# Side-chain edits in an antibody Fv directed at an MmcQ/YjbR family protein

The binder covers a surface formed by a helix near the target's N terminus, neighbouring strands and loops, and part of a helix near the C terminus. This patch mixes aliphatic and aromatic side chains with acidic ones. The target is an MmcQ/YjbR family DNA-binding protein from the Terrabacteria group, and the binder is an antibody Fv.

Target sequence: MTTDEILNYCLSKTGAYIEFPFGDMPICVKVEKRLFAQMYPSKDDYKITLNCDMATGEIYRNLYPNIVVRGYHCPPIQQPYFNTVYLDGVIPDVELQKMIDHSYSTVVRKLPRKTQKELLEVPTK

Starting design: VH: QVQLVQSGAEVKKPGSSVKVSCKASGGPLRYQIIHWVRQAPGQGLEWMGGIIPLLDRIDYNQRFKGRVTITADESTSTAYMELSSLRSEDTAVYYCARASRLSVRYDPFAYWGQGTLVTVSS VL: DIVMTQTPLSLSVTPGQPASISCRSSQSLLDSDGNSYLHWYLQKPGQSPQLLIYFASNLKSGVPDRFSGSGSGTDFTLKISRVEAEDVGVYYCMQTLELPLTFGQGTKLEIK

In silico complex, binder last:
């Protein structure tokens, strides 16, 4: 997937947005003020950082060694709950979309129950 | 700092065209959404259209049916609105505006340009 | 098109007194995300419009807290608890739920 395709997919999630003015890299995609995707679009640093639960995150890291790694831009206690996906590797588009979906759901599950129902019950189209 | 700086006032004849520019600061235009709103003298606000370069999306108010062309030049961080087949009732102040966020639904316009007066007279 | 109707169209207020402006939409502005897509702007004389309130009740940063917004669905109200001289101008409601985006006709606020 290209940078634009990845960002468009992220923005298709209910309530997803990019805040402006756009700050320093990465490009941050949010829902209810919580980050669920951090896109690094540079050819010298082409990757995306996503949230995960601990078990699912480990499964993806084992399936895609050296392509999906623990997040490292956060405190060590939090690193198991983030995956960085190197986008210059061979990750199928469907698998990247699943990781984005998981990240969105993981972040939404931390919201108040009323908000969760509103976001998860609404079709993105 | 977010700023929208528009081109200067123009005087045009009926039947001609005008192209108003809007230079956006505070980030790449690709990730922004630029709207165009006009206000005839002593009248209210009328939305003309908007552009989202990232989504390859341009929305037009059908009231202007093919007279309005909205474009963006990412290399100069400049959006444009061109209104063709000008009439005297097109005399108005034309604003560009944008939201504080990019999303698939439209947010309110948090930032406005200074306005460009277009006068259509013979 | 969603029609936005403001009342009154003109309002003259003694300084320090409250003011209230109504906006009614021809159909519900409430989205499934729980927000009403209704916003309020002030256009001071000779200036561009400025955002005051977004999603019916959220005050934009830097706007004095004497401004408040309320309502959901089709009926919305902007209130000024104590009108000041700097509040003079034209107030517009706007909906962003459906295309085309539409504004109310405006309410002119004057000081008596």
């Amino acid at each position: 997937m290209t940078t634009d395709e990845i960002l468009n997919y992220c923005l298709s999630k209910t309530g997803a947005y990019i805040e402006f003015p756009f700050g320093d890299m990465p490009i941050c995609v949010k829902v209810e003020k919580r980050l669920f995707a951090q896109m690094y679009p540079s050819k010298d640093d082409y990757k995306i950082t996503l949230n995960c639960d601990m078990a699912t995150g480990e499964i993806y890291r084992n399936l895609y060694p050296n392509i999906v790694v623990r997040g490292y831009h956060c405190p060590p206690i939090q690193q198991p709950y983030f995956n960085t996906v190197y986008l210059d590797g061979v990750i199928p588009d469907v698998e990247l979309q699943k990781m984005i979906d998981h990240s969105y759901s993981t972040v939404v599950r931390k919201l108040p129950r009323k908000t969760q129902k509103e976001l998860l019950e609404v079709p993105t189209k | 700092q977010v700023q929208l700086v528009q081109s200067g006032a123009e005087v045009k004849k009926p039947g001609s065209s005008v192209k108003v520019s809007c230079k956006a600061s505070g980030g790449p235009l690709r990730y922004q959404i630029i709207h165009w709103v006009r206000q005839a003298p002593g009248q209210g606000l009328e939305w003309m259209g908007g552009i989202i370069p990232l989504l390859d999306r341009i929305d037009y108010n059908q009231r202007f049916k093919g007279r309005v062309t909205i474009t963006a030049d990412e290399s100069t961080s400049t959006a444009y609105m061109e209104l063709s087949s000008l009439r005297s009732e097109d005399t108005a102040v034309y604003y560009c505006a944008r939201a504080s966020r990019l999303s698939v639904r439209y947010d309110p316009f948090a930032y406005w340009g200074q306005g460009t007066l277009v006068t259509v007279s013979s | 098109d969603i029609v936005m109707t403001q009342t009154p169209l003109s309002l003259s207020v003694t300084p320090g007194q409250p003011a209230s402006i109504s906006c009614r939409s021809s159909q519900s502005l409430l989205d499934s995300d729980g927000n009403s897509y209704l916003h309020w702007y002030l256009q001071k004389p000779g200036q561009s419009p400025q955002l005051l309130i977004y999603f019916a009740s959220n005050l934009k940063s830097g706007v004095p807290d004497r401004f408040s917004g309320s309502g959901s669905g089709t009926d919305f109200t902007l209130k000024i608890s104590r009108v000041e001289a700097e509040d003079v101008g034209v107030y517009y409601c706007m909906q962003t739920l459906e295309l085309p985006l539409t504004f109310g006709q405006g309410t002119k606020l004057e000081i008596k």

Binder residues are marked HC (heavy chain) or LC (light chain) and numbered sequentially along each chain, not by an antibody scheme. Each variant is built on, and compared with, the current lead, the best design so far. All structures and outcomes here are computed predictions, plausible but untested by experiment.

## HC L54N

HC L54N is predicted to be a large regression from the starting design. In CDR-H2, HC Leu54 rests against target Asp4 and Leu7. With asparagine, the binder has no reliable modelled position. The amide is similar in size but polar, so it probably cannot replace leucine's nonpolar contact with the helix. The edit is dropped.

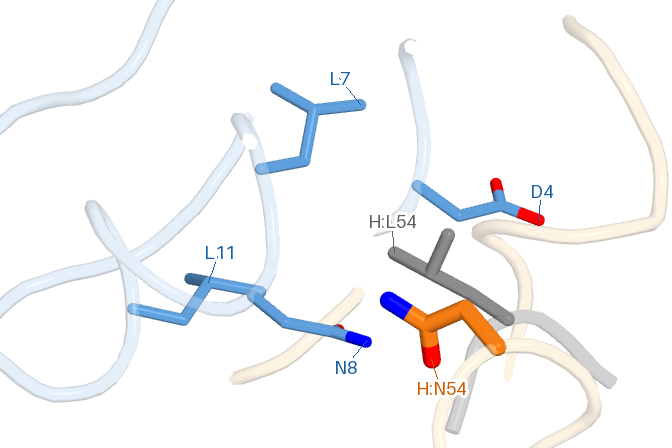
HC L54N, with the old side chain in gray, the new one in orange, and target Asp4, Leu7, Asn8 and Leu11 in blue. Each close-up shows one of several predicted models, with close polar atoms joined by dashes; the text follows the consensus of the predictions, so the two can differ.

## HC L102S

With HC L102S, predicted affinity stays about where it was. HC Leu102, in CDR-H3, contacts target Leu11 and Ile18 and forms a backbone-to-backbone hydrogen bond with the latter. Serine keeps that bond and touches target Phe20 instead. Elsewhere, HC Leu54 gains contact with target Asn8, while HC Pro28 leaves target Phe22 and LC Ser32 leaves target Val122. The backbone pairing may matter more here than leucine's bulk. The current lead is unchanged.

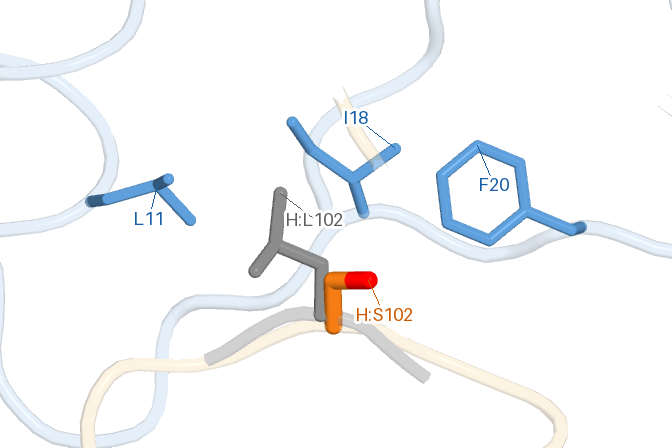
HC L102S beside target Leu11, Ile18 and Phe20.

## HC S100I

Should HC S100I be made, recognition of the target is expected to improve. HC Ser100, in CDR-H3, shares a backbone hydrogen bond with target Phe20. Isoleucine makes no persistent contact, and LC Ser32 loses its packing against target Val122. These losses do not explain the gain, although a β-branched residue might steady the loop. This variant becomes the current lead.

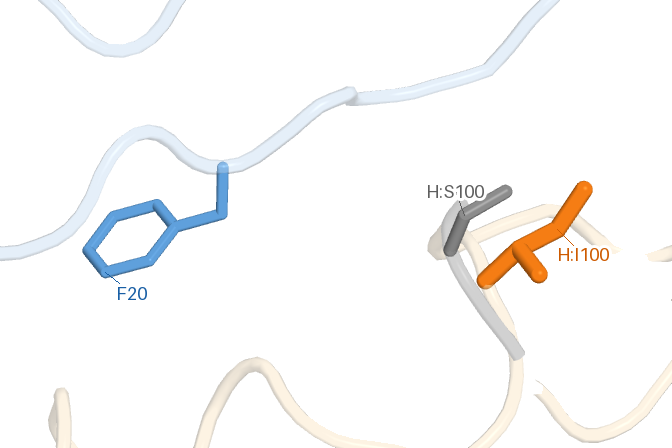
HC S100I beside target Phe20.

## LC N35K

After LC N35K, the binder is predicted to bind much as before. LC Asn35, in CDR-L1, has no lasting target contact, whereas lysine reaches target Glu32 in a salt bridge. The cost of desolvating both charges may cancel their attraction. The edit is not retained.

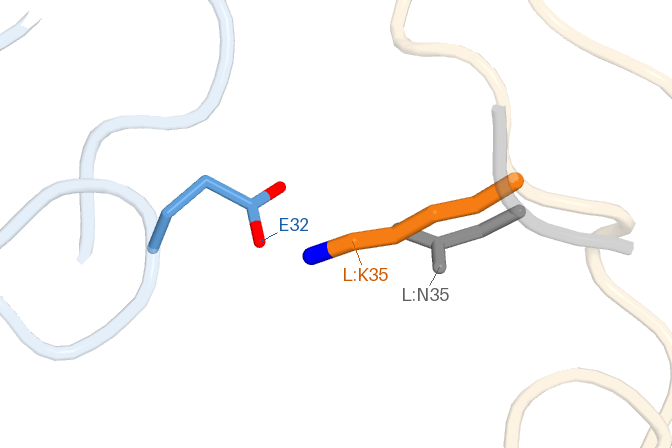
LC N35K beside target Glu32.

## HC L55H, LC S32M and LC D33H

In this binder, HC L55H, LC S32M and LC D33H together sharply reduce predicted binding. HC Leu55, in CDR-H2, lies against target Asn8. In CDR-L1, LC Ser32 grazes target Glu118, Val122 and Pro123, and LC Asp33 grazes target Glu118. The variant settles into no dependable arrangement. Lost leucine packing or added bulk in CDR-L1 could be responsible, but the effects cannot be separated. None of the edits is kept.

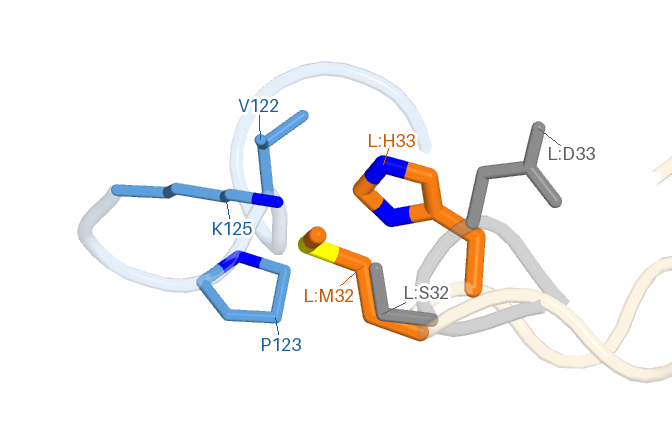
LC D33H and LC S32M near target Val122, Pro123 and Lys125, with the old binder laid onto the new pose.

## HC S103M and LC G34R

HC S103M with LC G34R marks a large computed regression from the current lead. HC Ser103, in CDR-H3, sits against target Tyr17, and LC Gly34, in CDR-L1, brushes target Glu118. Both small residues become long ones, and the binder's placement turns uncertain. Crowding at either site is plausible. Both edits are discarded.

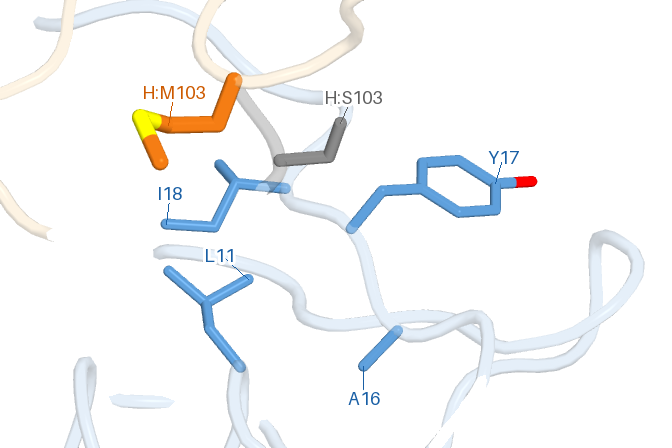
HC S103M beside target Leu11, Ala16, Tyr17 and Ile18.

## HC L102Y

With HC L102Y, modelled affinity falls steeply. HC Leu102 packs with target Leu11 and Ile18, but tyrosine yields no well-defined complex. Since serine is tolerated here, the likely problem is size: the ring may prevent the close approach needed for backbone pairing with target Ile18. Leucine stays.

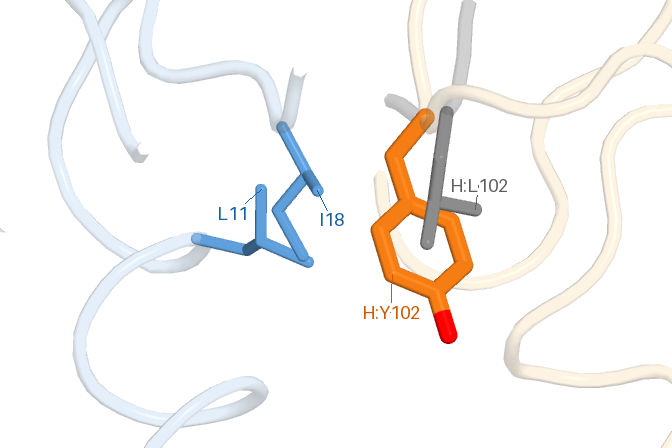
HC L102Y beside target Leu11 and Ile18.

## HC P53L and HC R105K

Should HC P53L and HC R105K be made, recognition is predicted to improve. Neither position, in CDR-H2 and CDR-H3 respectively, holds a stable target contact before or after. However, HC Leu54 gains a backbone hydrogen bond to target Asn8. Replacing the adjacent proline may let the loop adjust, though neither edit is tested alone. Both enter the current lead.

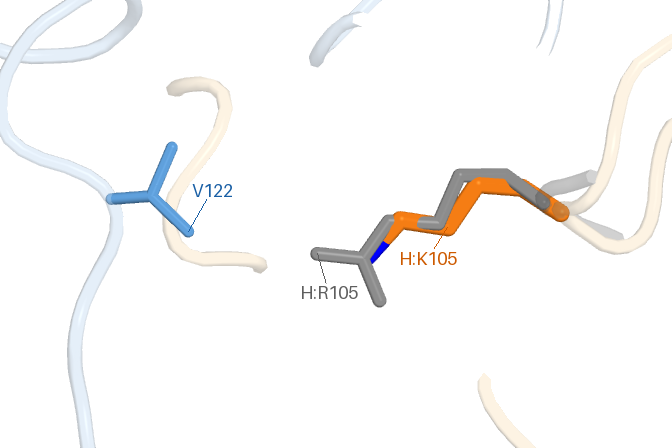
HC R105K shown with target Val122.

## HC I100A and HC L102Y

After HC I100A and HC L102Y, the binder is expected to bind far more loosely. In the current lead, HC Ile100 only skims target Phe20, while HC Leu102 contacts target Leu11, Ile18 and Phe20. The variant cannot be placed with confidence. Trimming a nearby side chain evidently does not rescue the tyrosine, and alanine's own effect is unresolved. Neither edit is carried forward.

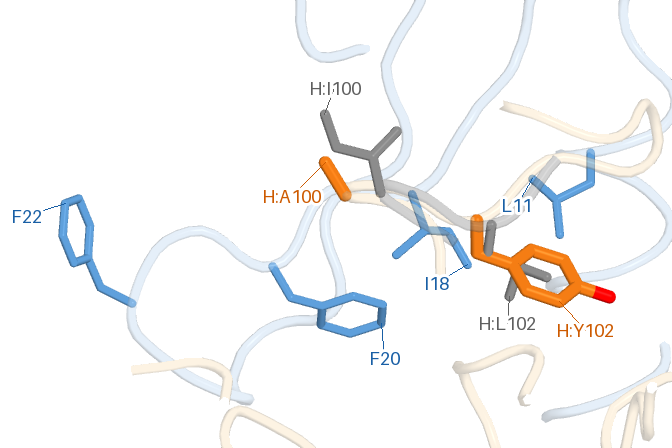
HC L102Y and HC I100A with target Leu11, Ile18, Phe20 and Phe22.

## HC L54S

In this binder, HC L54S greatly reduces computed binding. HC Leu54 lies against target Asp4 and hydrogen-bonds through its backbone to target Asn8. Serine could in principle keep that bond, yet no reliable binding mode emerges. As with asparagine, this suggests a need for nonpolar bulk against the helix. The current lead stands.

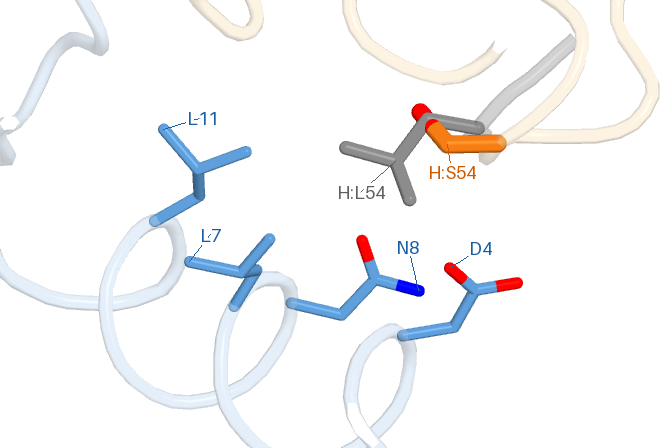
HC L54S beside target Asp4, Leu7, Asn8 and Leu11.

## HC S103L

HC S103L is modelled as a large regression from the current lead. HC Ser103 fits against target Tyr17, whereas leucine leaves the binder's position unresolved. This isolated edit echoes the methionine-containing variant and suggests little room beside the target's aromatic ring. Serine is retained.

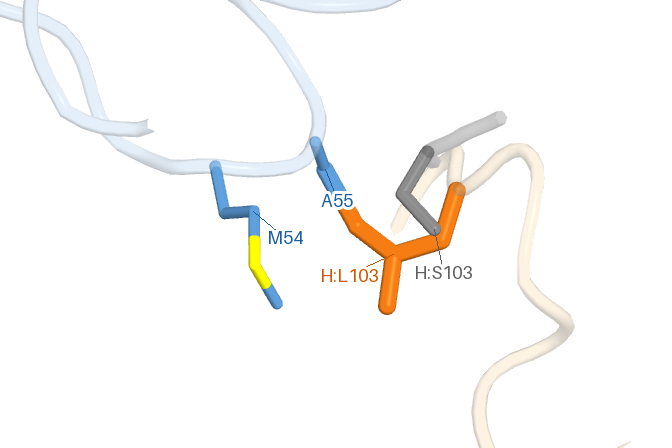
HC S103L with target Met54 and Ala55, the old binder laid onto the new pose.

## HC Y31L, LC S36T and LC L99A

With HC Y31L, LC S36T and LC L99A, predicted affinity rises. HC Tyr31, in CDR-H1, contacts target Leu7, Phe22 and Ile27. Leucine keeps target Ile27 and exchanges the others for target Phe20. The LC positions, in CDR-L1 and CDR-L3, make no sustained target contact in either form. A compact aliphatic group may suit this hydrophobic patch, but indirect LC contributions cannot be excluded. All three edits join the current lead.

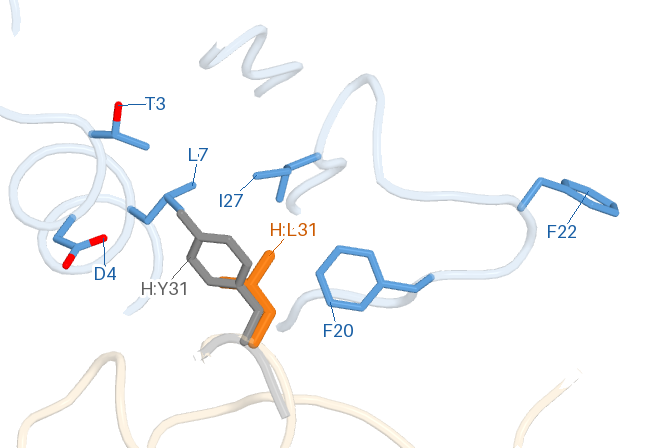
HC Y31L among target Thr3, Asp4, Leu7, Phe20, Phe22 and Ile27.

## HC L102S, HC V104T and LC D33E

Should HC L102S, HC V104T and LC D33E be made, recognition is expected to deteriorate markedly. HC Ser102 keeps the backbone bond to target Ile18 but loses leucine's packing with target Leu11 and Ile18. HC Thr104 touches target Leu11, as valine does. LC Asp33 only brushes target Thr14, Glu118 and Leu119, whereas glutamate rests on target Thr14 and hydrogen-bonds to the backbone of target Gly15.

HC L102S alone is roughly neutral in the starting design, so making both partners of target Leu11 polar may be the difficulty. The LC edit or the changed background could also contribute. The variant is set aside.

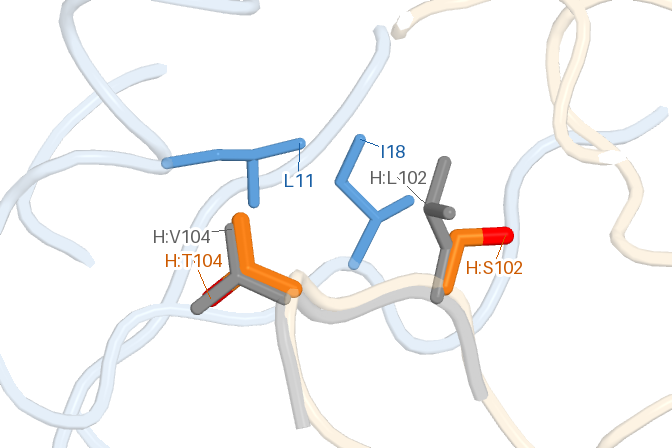
HC L102S and HC V104T beside target Leu11 and Ile18.

## HC L54I and HC R101E

After HC L54I and HC R101E, the binder is predicted to bind much more weakly. HC Leu54 engages target Asp4, Leu7 and Asn8, and HC Arg101, in CDR-H3, lies along target Tyr17 and Glu19. No trustworthy complex is obtained for the variant. Glutamate may be repelled by target Glu19, and isoleucine's branching may fit the helix poorly, but neither cause is isolated. Both edits are dropped.

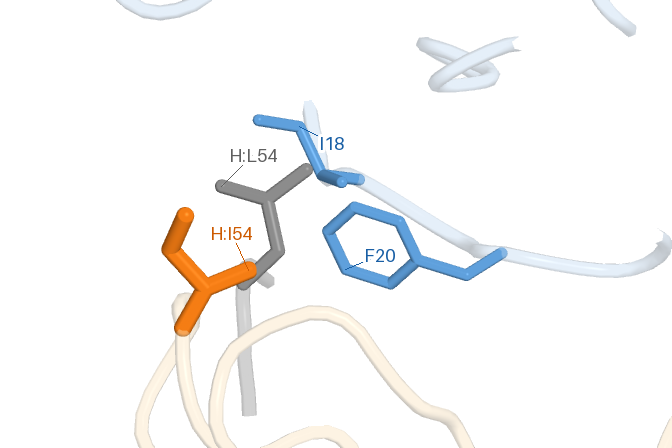
HC L54I with target Ile18 and Phe20, the old binder laid onto the new pose.

## HC R101F

In this binder, HC R101F strongly reduces predicted binding. Phenylalanine contacts target Tyr17 and Glu19 just as arginine does, so the contacts alone do not explain the loss. Arginine's positive charge may complement this acidic surface in a way a neutral ring cannot. Arginine stays.

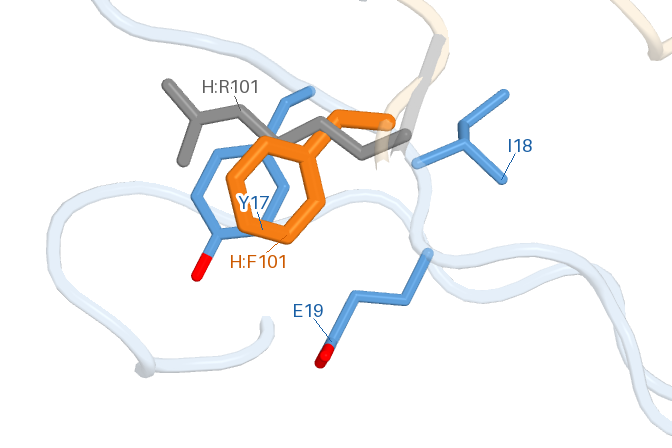
HC R101F beside target Tyr17, Ile18 and Glu19.

## The resulting design and the target's preferences

The best design overall carries HC Y31L, P53L, S100I and R105K with LC S36T and L99A. It is predicted to bind far better than the starting design, with a confidently modelled interface.

Final sequence: VH: QVQLVQSGAEVKKPGSSVKVSCKASGGPLRLQIIHWVRQAPGQGLEWMGGIILLLDRIDYNQRFKGRVTITADESTSTAYMELSSLRSEDTAVYYCARAIRLSVKYDPFAYWGQGTLVTVSS VL: DIVMTQTPLSLSVTPGQPASISCRSSQSLLDSDGNTYLHWYLQKPGQSPQLLIYFASNLKSGVPDRFSGSGSGTDFTLKISRVEAEDVGVYYCMQTLEAPLTFGQGTKLEIK

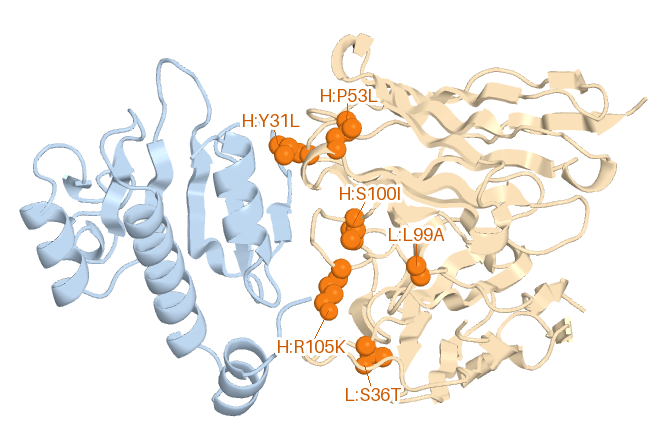
The whole final complex, with the target in pale blue, the binder in pale orange and side chains that differ from the start as orange spheres.

The predictions favor an interface carried by the HC. Against the target's N-terminal helix, HC Arg30 forms a salt bridge with Asp4, HC Leu54 covers Asp4 and Leu7 while its backbone bonds to Asn8, and HC Val104 meets Leu11. Along the target's strand, the favored pattern is a positive HC Arg101 over Tyr17 and Glu19, HC Leu102 paired by its backbone with Ile18, and a small HC Ser103 beside Tyr17. HC Leu31 supplies nonpolar contact with target Phe20 and Ile27.

The predictions disfavor polar residues at HC 54, phenylalanine at HC 101, tyrosine at HC 102, bulk at HC 103 and, less certainly, polar residues at HC 102 and 104 together. They also suggest that a loop residue with little direct contact, such as HC Ile100, can help, whereas an added salt bridge need not.